User: An arginine sits between an aspartate and a lysine in a loop of my target, a T9SS type A sorting domain-containing protein from the Bacteroidota/Chlorobiota group (possibly one domain of it). How does my antibody Fv meet this site?

Target: MHSPTSAKREAPWTAPEVAEVVVAPNPTNGKTIIRCTAVAVPEAVVDIVDLQGNIVATQRGVTTADKTLEVEFNASDVAAGTYHYRVSADRKQLATGSFTVIK

Starting Fv: VH: EVKLHQSGAELVNPGASVKISCKAPGYTFIYLNMEWVKQRPGHGLEWIGEIDPGNGETNYNEKFKDKATFTADTSSNTAYMQLSSLTSDDSAVYYCAKNSSAYWGQGTTVTVSS VL: DIELTQSPSSMYASLGERVTITCKASQDVRKMLNWFQQKPGKSPKTLIYHADFLKDGVPSRFSGSGSGQDYSLIISSLEFEDMGIYYCLQYYSVPLTFGGGTKLELK

Structure prediction before any mutation:
């Protein structure tokens, strides 16, 4: 009955979706938490990226039993401005968004 | 923790084919690629390639593109690697792995009689 | 393909000694490099993910560092159970590639 094929599924597979990502506090002048829900992977890498594309921080997030992943970012040592987070696993981007650092 | 369970050891004749299975937890199966790795004494570790079970896309190491074929069955959360036209050089331990080789199966020994 | 060169290929060290194993990539791998240990007859066990993230359950005496092309695995105080072969692995580009391994033995 079952043939091992992913090419014949009725709908295309989609990448794992994080239902909501919240950065709080945002704006931040110090520590902030990047909180992801509905996370389908056991762990992920969270990069913080400036507007020029430079990675200014990288954190490891571990997904809890309620499918939540949180990482802390300390903005004390980076310049004020807009930053992006990128959540990835297995060379795949799971989520991205932005937040603001103030001084 | 991601636990990967592989099929058992194989003793096969030259020229034959063998199919190795690897079962993963359902919550990670379609979201992380299944990778395959070969280990022989004196030859280190070699990445054979990977399959994305979610869309069926594969990446083969050029060295293995005519040797290995990957499939995945999402209904059973099981990936397969078929090795064809076996020779003594194919005698090895084969591992499945996930999350860019961060999680490893227990290994499957394939012995090709000479 | 990205080549990973581990140094040394083998070494002896004493209990309690600080051990450093290096992995040099032929090009920048953007910290997409793992370290794992393999003991005889056993499957690989990942120690360090993404250059410097310690995997759960791995003793805190293990750490990783590096960026670009140059990476290190450090054991701050060698224990008897740390004997085995250590490998680096890059996952920046396909094909994923492994270092040649470093065999670590007690004096």
């Amino acid at each position: 009955m079952h043939s091992p094929t992913s090419a014949k599924r009725e709908a295309p597979w989609t990448a794992p979706e994080v239902a909501e990502v919240v950065v709080a506090p945002n704006p931040t002048n110090g520590k902030t938490i990047i909180r992801c829900t509905a996370v389908a992977v056991p762990e992920a890498v969270v990069d913080i990226v400036d507007l020029q594309g430079n990675i200014v921080a990288t954190q490891r997030g571990v997904t809890t039993a309620d499918k939540t992943l949180e990482v802390e970012f300390n903005a004390s040592d980076v310049a004020a401005g807009t930053y992006h987070y990128r959540v990835s696993a297995d060379r795949k981007q799971l989520a991205t968004g932005s937040f603001t650092v103030i001084k | 923790e991601v636990k990967l369970h592989q099929s058992g050891a194989e003793l096969v004749n030259p020229g034959a084919s063998v199919k190795i299975s690897c079962k993963a937890p359902g919550y990670t199966f379609i979201y992380l690629n299944m990778e395959w790795v070969k280990q022989r004494p004196g030859h280190g570790l070699e990445w054979i390639g990977e399959i994305d079970p979610g869309n069926g896309e594969t990446n083969y190491n050029e060295k293995f593109k005519d040797k290995a074929t990957f499939t995945a069955d999402t209904s059973s959360n099981t990936a397969y690697m078929q090795l064809s036209s076996l020779t003594s050089d194919d005698s090895a331990v084969y591992y499945c792995a996930k999350n860019s080789s961060a999680y490893w199966g227990q290994g499957t020994t394939v012995t090709v009689s000479s | 393909d990205i080549e990973l060169t581990q140094s040394p290929s083998s070494m002896y060290a004493s209990l309690g000694e600080r051990v450093t194993i290096t992995c040099k990539a032929s090009q920048d791998v953007r910290k997409m490099l793992n370290w794992f240990q393999q003991k005889p007859g056993k499957s690989p066990k990942t120690l360090i993910y993404h250059a410097d993230f310690l995997k759960d359950g791995v003793p805190s005496r293990f750490s990783g560092s590096g960026s670009g092309q140059d990476y290190s695995l450090i054991i701050s105080s060698l224990e008897f159970e740390d004997m085995g072969i250590y490998y680096c692995l890059q996952y920046y580009s396909v094909p994923l590639t492994f270092g040649g391994g470093t065999k670590l033995e007690l004096k």

Advisor: All the structures and binding effects here are computed, and none is measured. Binder residues are labelled heavy or light, the rest are the target's, and numbering runs sequentially along each chain.

That arginine, R91, forms a salt bridge with heavy E50 and lies against light Y91. Beside it, D90 hydrogen-bonds with heavy N99 and S100, and K92 pairs with heavy D52. Light F53 rests on the target's strands.

User: What happens with heavy G54E, G56D and N99L plus light R30Q?

Advisor: This mutant is superior by the score and becomes the running best. In CDR-H2, heavy E54 gains a salt bridge to K92, while heavy D56 finds no steady partner. Light R30 only grazes I55, whereas glutamine packs against it and hydrogen-bonds to R86 and the G53 backbone. Heavy L99, in CDR-H3, gives up the asparagine's bond to D90. The pose shifts, and no single substitution can take the credit.

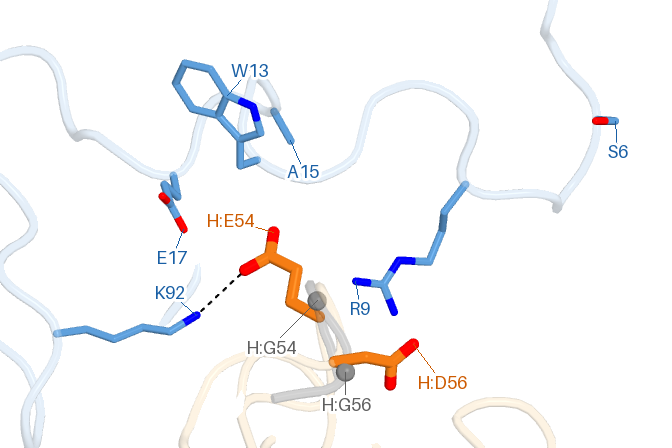
Heavy G54E and G56D, old residues gray and new orange, with target residues including W13, E17 and K92 in blue. These views use one predicted model apiece and draw its polar contacts as dashes; some don't hold up in repeat predictions, and the text doesn't count them.

User: What about heavy N33F?

Advisor: It is level by the score, so the asparagine stays. This CDR-H1 position goes from brushing the arginine's loop to packing against R91 and K92, with no evident benefit.

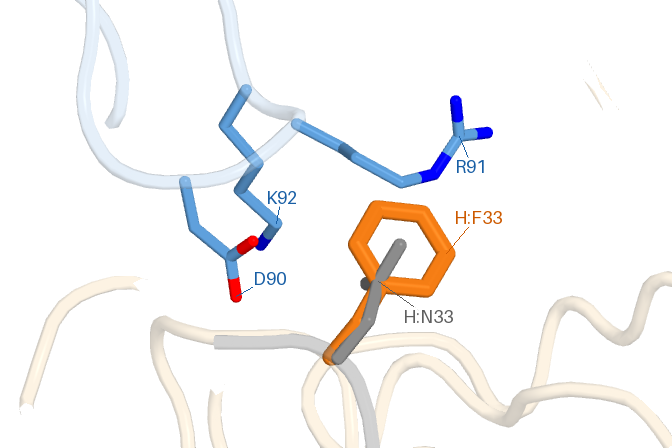
Heavy N33F with target D90, R91 and K92.

User: And light Y92W?

Advisor: By the model, it is far more likely to bind, and it becomes the running best. The CDR-L3 tyrosine hardly reaches R91, but tryptophan lies against W13, plausibly because its larger ring offers more packing surface. The pose adjusts, adding hydrogen bonds from heavy S100 to D90 and parting heavy E35 from that like charge.

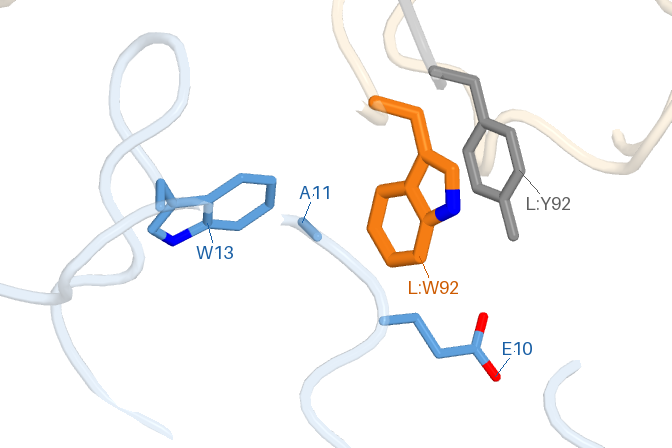
Light Y92W with target E10, A11 and W13.

User: How do heavy Y27D, E35Y and L99R fare with light L96I?

Advisor: The combination is inferior by the score and is dropped. In the running best, heavy L99 packs against D90 and bonds to it through the backbone, while arginine only skims D90 and E43. Heavy D27 and Y35 make no steady contact, and light I96 still meets R91. Looser packing around D90 may be the cost, though no substitution is isolated.

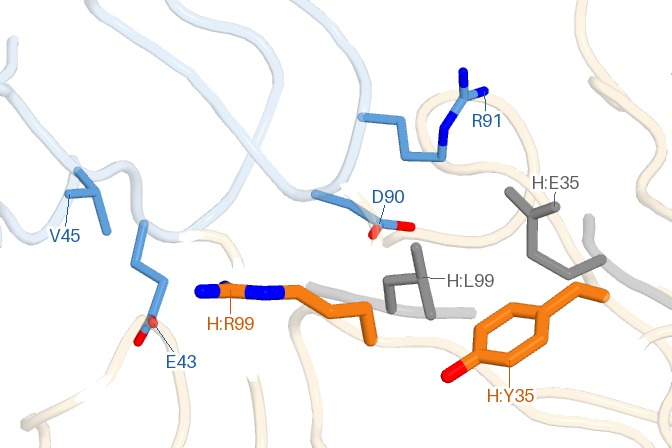
Heavy L99R and E35Y with target E43, D90 and R91.

User: What does heavy N59V do?

Advisor: The model finds it about as likely to bind, and it is not kept. A faint CDR-H2 contact with R91 disappears, apparently mattering little.

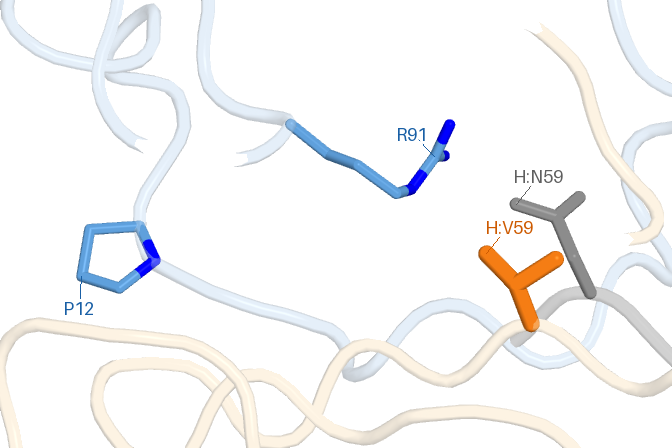
Heavy N59V with target P12 and R91.

User: What about heavy L99F with light Y91M, W92Y and L96M?

Advisor: This mutant is far inferior by the score. It replaces residues that pack against D90, R91 and W13, and it cannot be placed reliably on the target, so its new contacts are unknown.

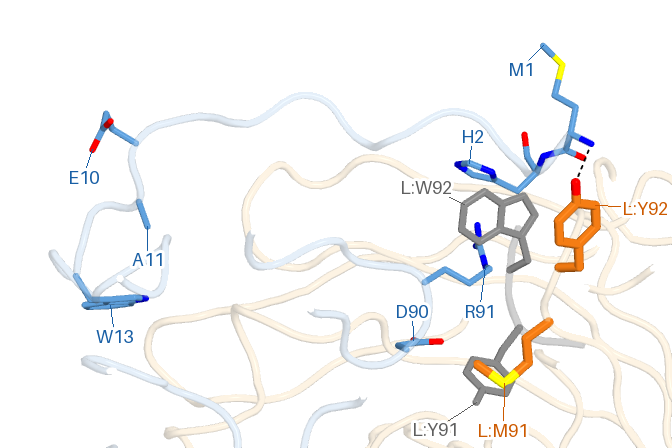
Light W92Y and Y91M with target W13, D90 and R91.

User: And heavy E50D and L99K with light M32S and H50Y?

Advisor: Binding is far less likely, by the model, and again no trustworthy pose emerges. Shortening heavy E50 could strain its salt bridge to R91, and replacing light H50 could cost a hydrogen bond to D47, but the blame cannot be divided.

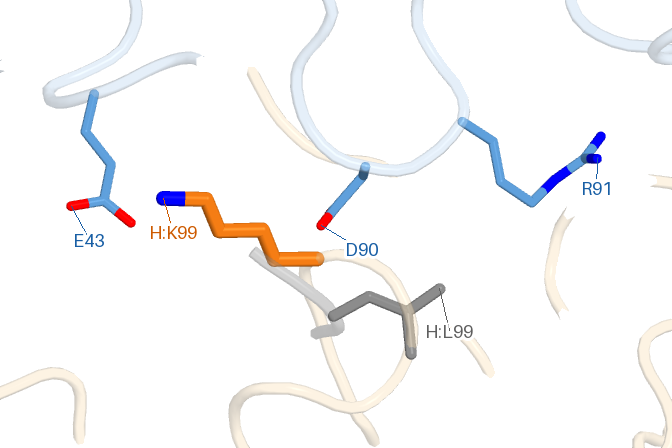
Heavy L99K, laid onto the earlier design's pose, with target E43, D90 and R91.

User: How does heavy L99F do alone?

Advisor: It is far inferior by the score. Leucine's hold on D90 is lost, and phenylalanine has no steady contact in the shifted pose. The ring is probably too bulky here.

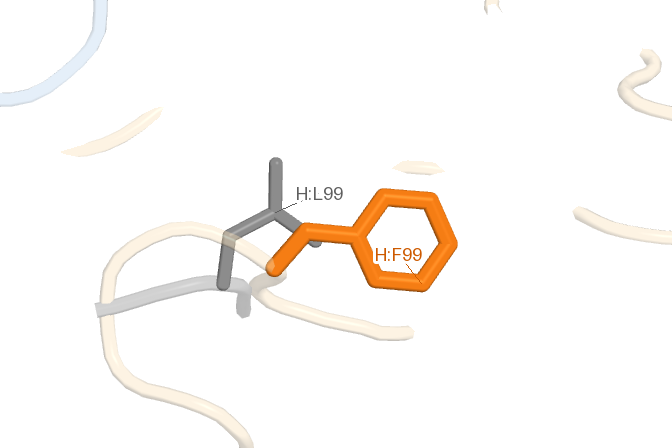
Heavy L99F, the old binder laid onto the new pose, with no target residue close enough to draw.

User: And heavy L99K alone?

Advisor: By the model, it is less likely to bind. Lysine forms a salt bridge with E43 but abandons D90, which ends up near the like-charged heavy E35. The new pair seemingly cannot replace leucine's fit against the loop.

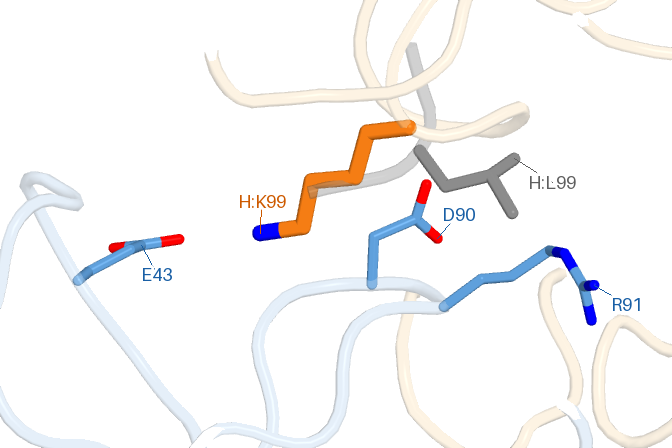
Heavy L99K with target E43, D90 and R91.

User: What comes of heavy Y31V?

Advisor: The score rates it far inferior. Valine keeps this CDR-H1 position's contact with A40 and adds a backbone bond to K92, but the pose moves and light Q30 loses G53 and I55. The tyrosine may help seat the whole Fv.

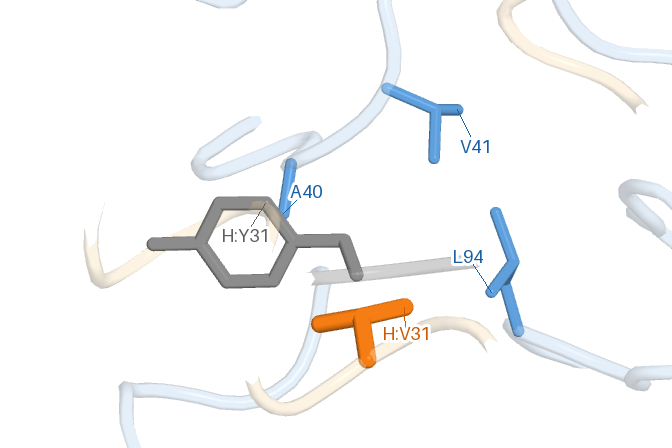
Heavy Y31V with target A40, V41 and L94.

User: And heavy Y31Q?

Advisor: It is far less likely to bind, by the model, and its pose is too uncertain to read. Neither a small nonpolar side chain nor a flexible polar one appears to replace the ring against A40.

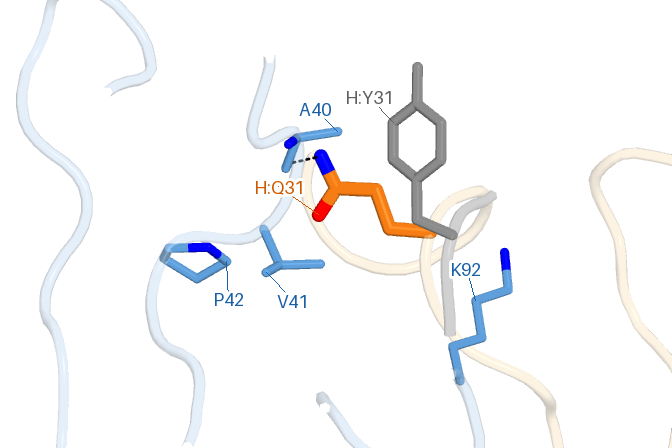
Heavy Y31Q with target A40, V41, P42 and K92.

User: What about light W92S?

Advisor: This mutant is far inferior by the score. Serine loses the packing on W13 and only grazes R91, and the pose shifts. With tyrosine also trailing tryptophan, the large double ring seems to matter.

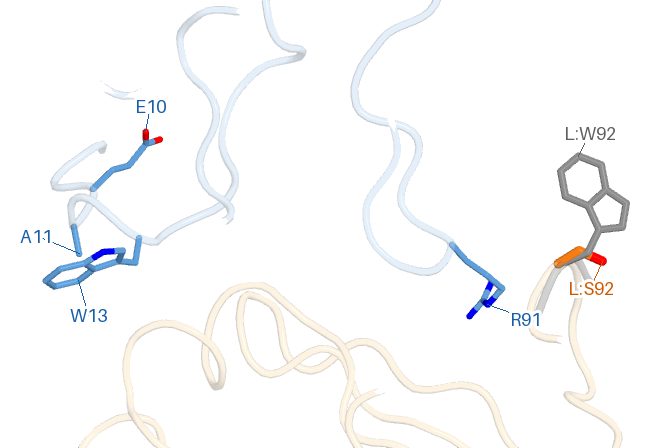
Light W92S with target A11, W13 and R91.

User: What does the framework substitution light Y49S do?

Advisor: It makes binding far less likely, by the model. Tyrosine hydrogen-bonds to E43 and R60, and serine, scarcely touching E43, looks too short to do so. Light F53 also slips off T58 and Q59. A framework residue can belong to the interface.

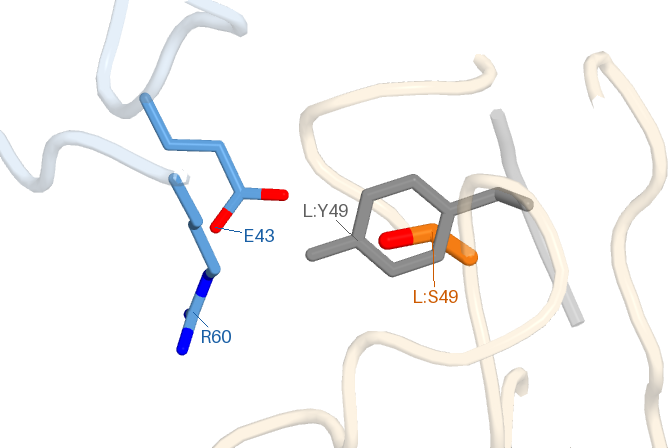
Light Y49S with target E43 and R60.

User: And light L96A?

Advisor: By the score, it is far inferior. The CDR-L3 leucine packs against R91, and alanine falls short, probably leaving a gap beside the arginine.

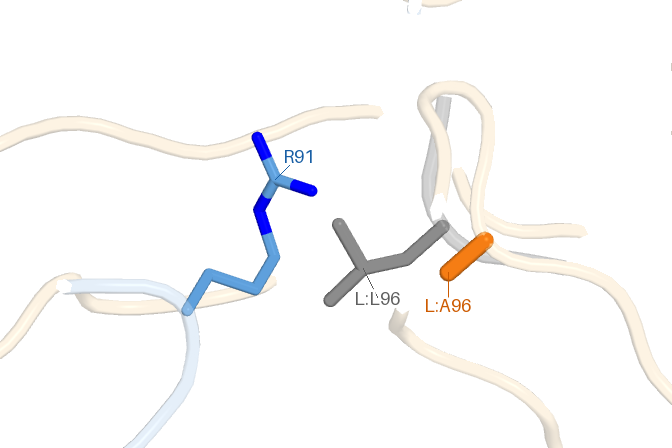
Light L96A with target R91.

User: How does heavy E35R fare?

Advisor: The model makes it far less likely to bind. Glutamate only brushes R91, whereas arginine forms a salt bridge with D90 but brings positive charge close to R91. Heavy S100 also loses its hydrogen bonds to D90. These costs plausibly outweigh the bridge.

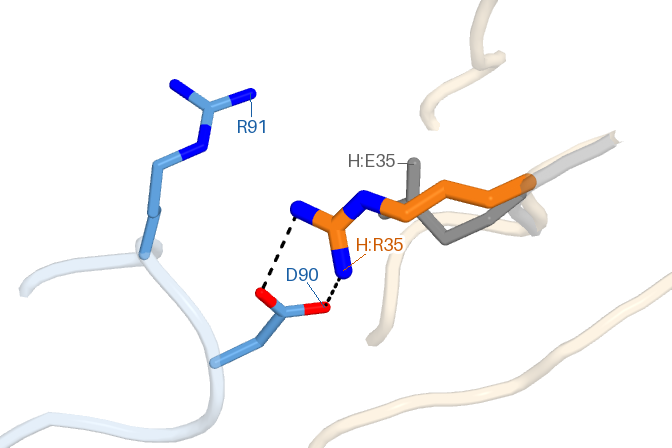
Heavy E35R, the old binder laid onto the new pose, with target D90 and R91.

User: What about heavy E54Y?

Advisor: It is inferior by the score. Tyrosine spreads over A11, W13, T14 and A15 but forfeits the salt bridge to K92, suggesting that charge pairing is worth more here than added surface.

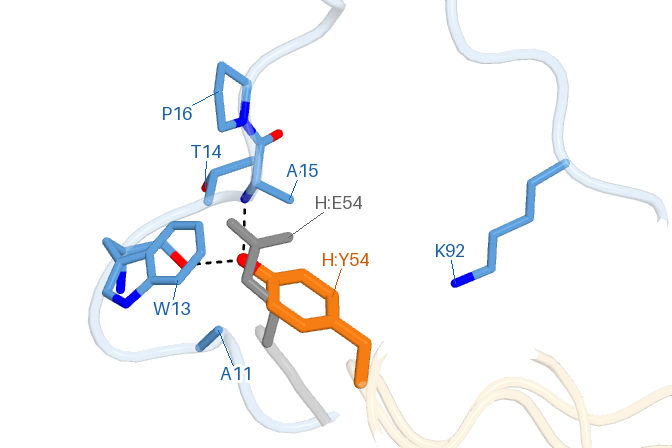
Heavy E54Y with target A11, W13, T14, A15 and K92.

User: And light L54G?

Advisor: This mutant is more likely to bind, by the model, and becomes the running best. Neither residue at this CDR-L2 position touches the target steadily, so the contacts do not explain the gain.

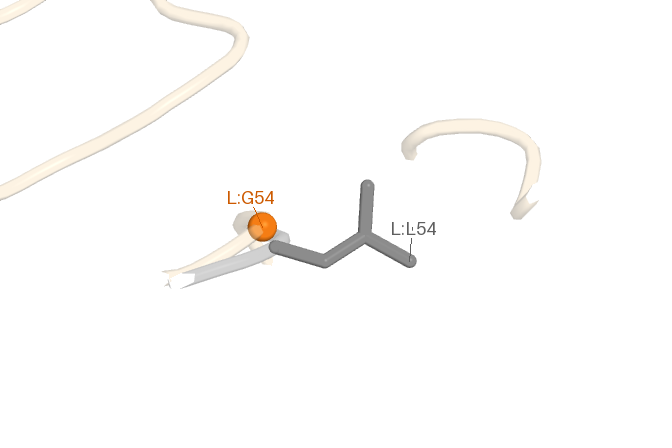
Light L54G, with no target residue close enough to draw.

User: Which design is best overall?

Advisor: The one carrying heavy G54E, G56D and N99L with light R30Q, L54G and Y92W. It is far superior to the start by the score, and its interface is predicted with confidence.

Final Fv: VH: EVKLHQSGAELVNPGASVKISCKAPGYTFIYLNMEWVKQRPGHGLEWIGEIDPENDETNYNEKFKDKATFTADTSSNTAYMQLSSLTSDDSAVYYCAKLSSAYWGQGTTVTVSS VL: DIELTQSPSSMYASLGERVTITCKASQDVQKMLNWFQQKPGKSPKTLIYHADFGKDGVPSRFSGSGSGQDYSLIISSLEFEDMGIYYCLQYWSVPLTFGGGTKLELK

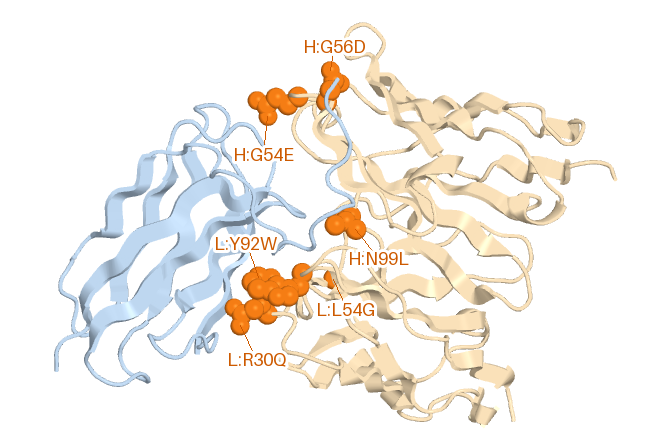
The final complex, target pale blue and binder pale orange, with side chains that differ from the start as orange spheres.

User: What does this target want from a binder?

Advisor: The predictions favor a close fit around D90, R91 and K92. That means acids at heavy 50, 52 and 54 for the two basic residues, leucines at heavy 99 and light 96, light Y91 against the loop, and a backbone bond from heavy S100 to D90.

Further out, they favor tyrosine at heavy 31 and light 49, with light Q30, H50 and F53 reaching the strands. They also favor tryptophan at light 92, which meets W13 at first and P12 in the final design.

They disfavor shrinking heavy Y31 or light Y49, W92 and L96, putting a ring or a long positive side chain at heavy 99, placing arginine beside R91, and trading a salt bridge with K92 for more packing.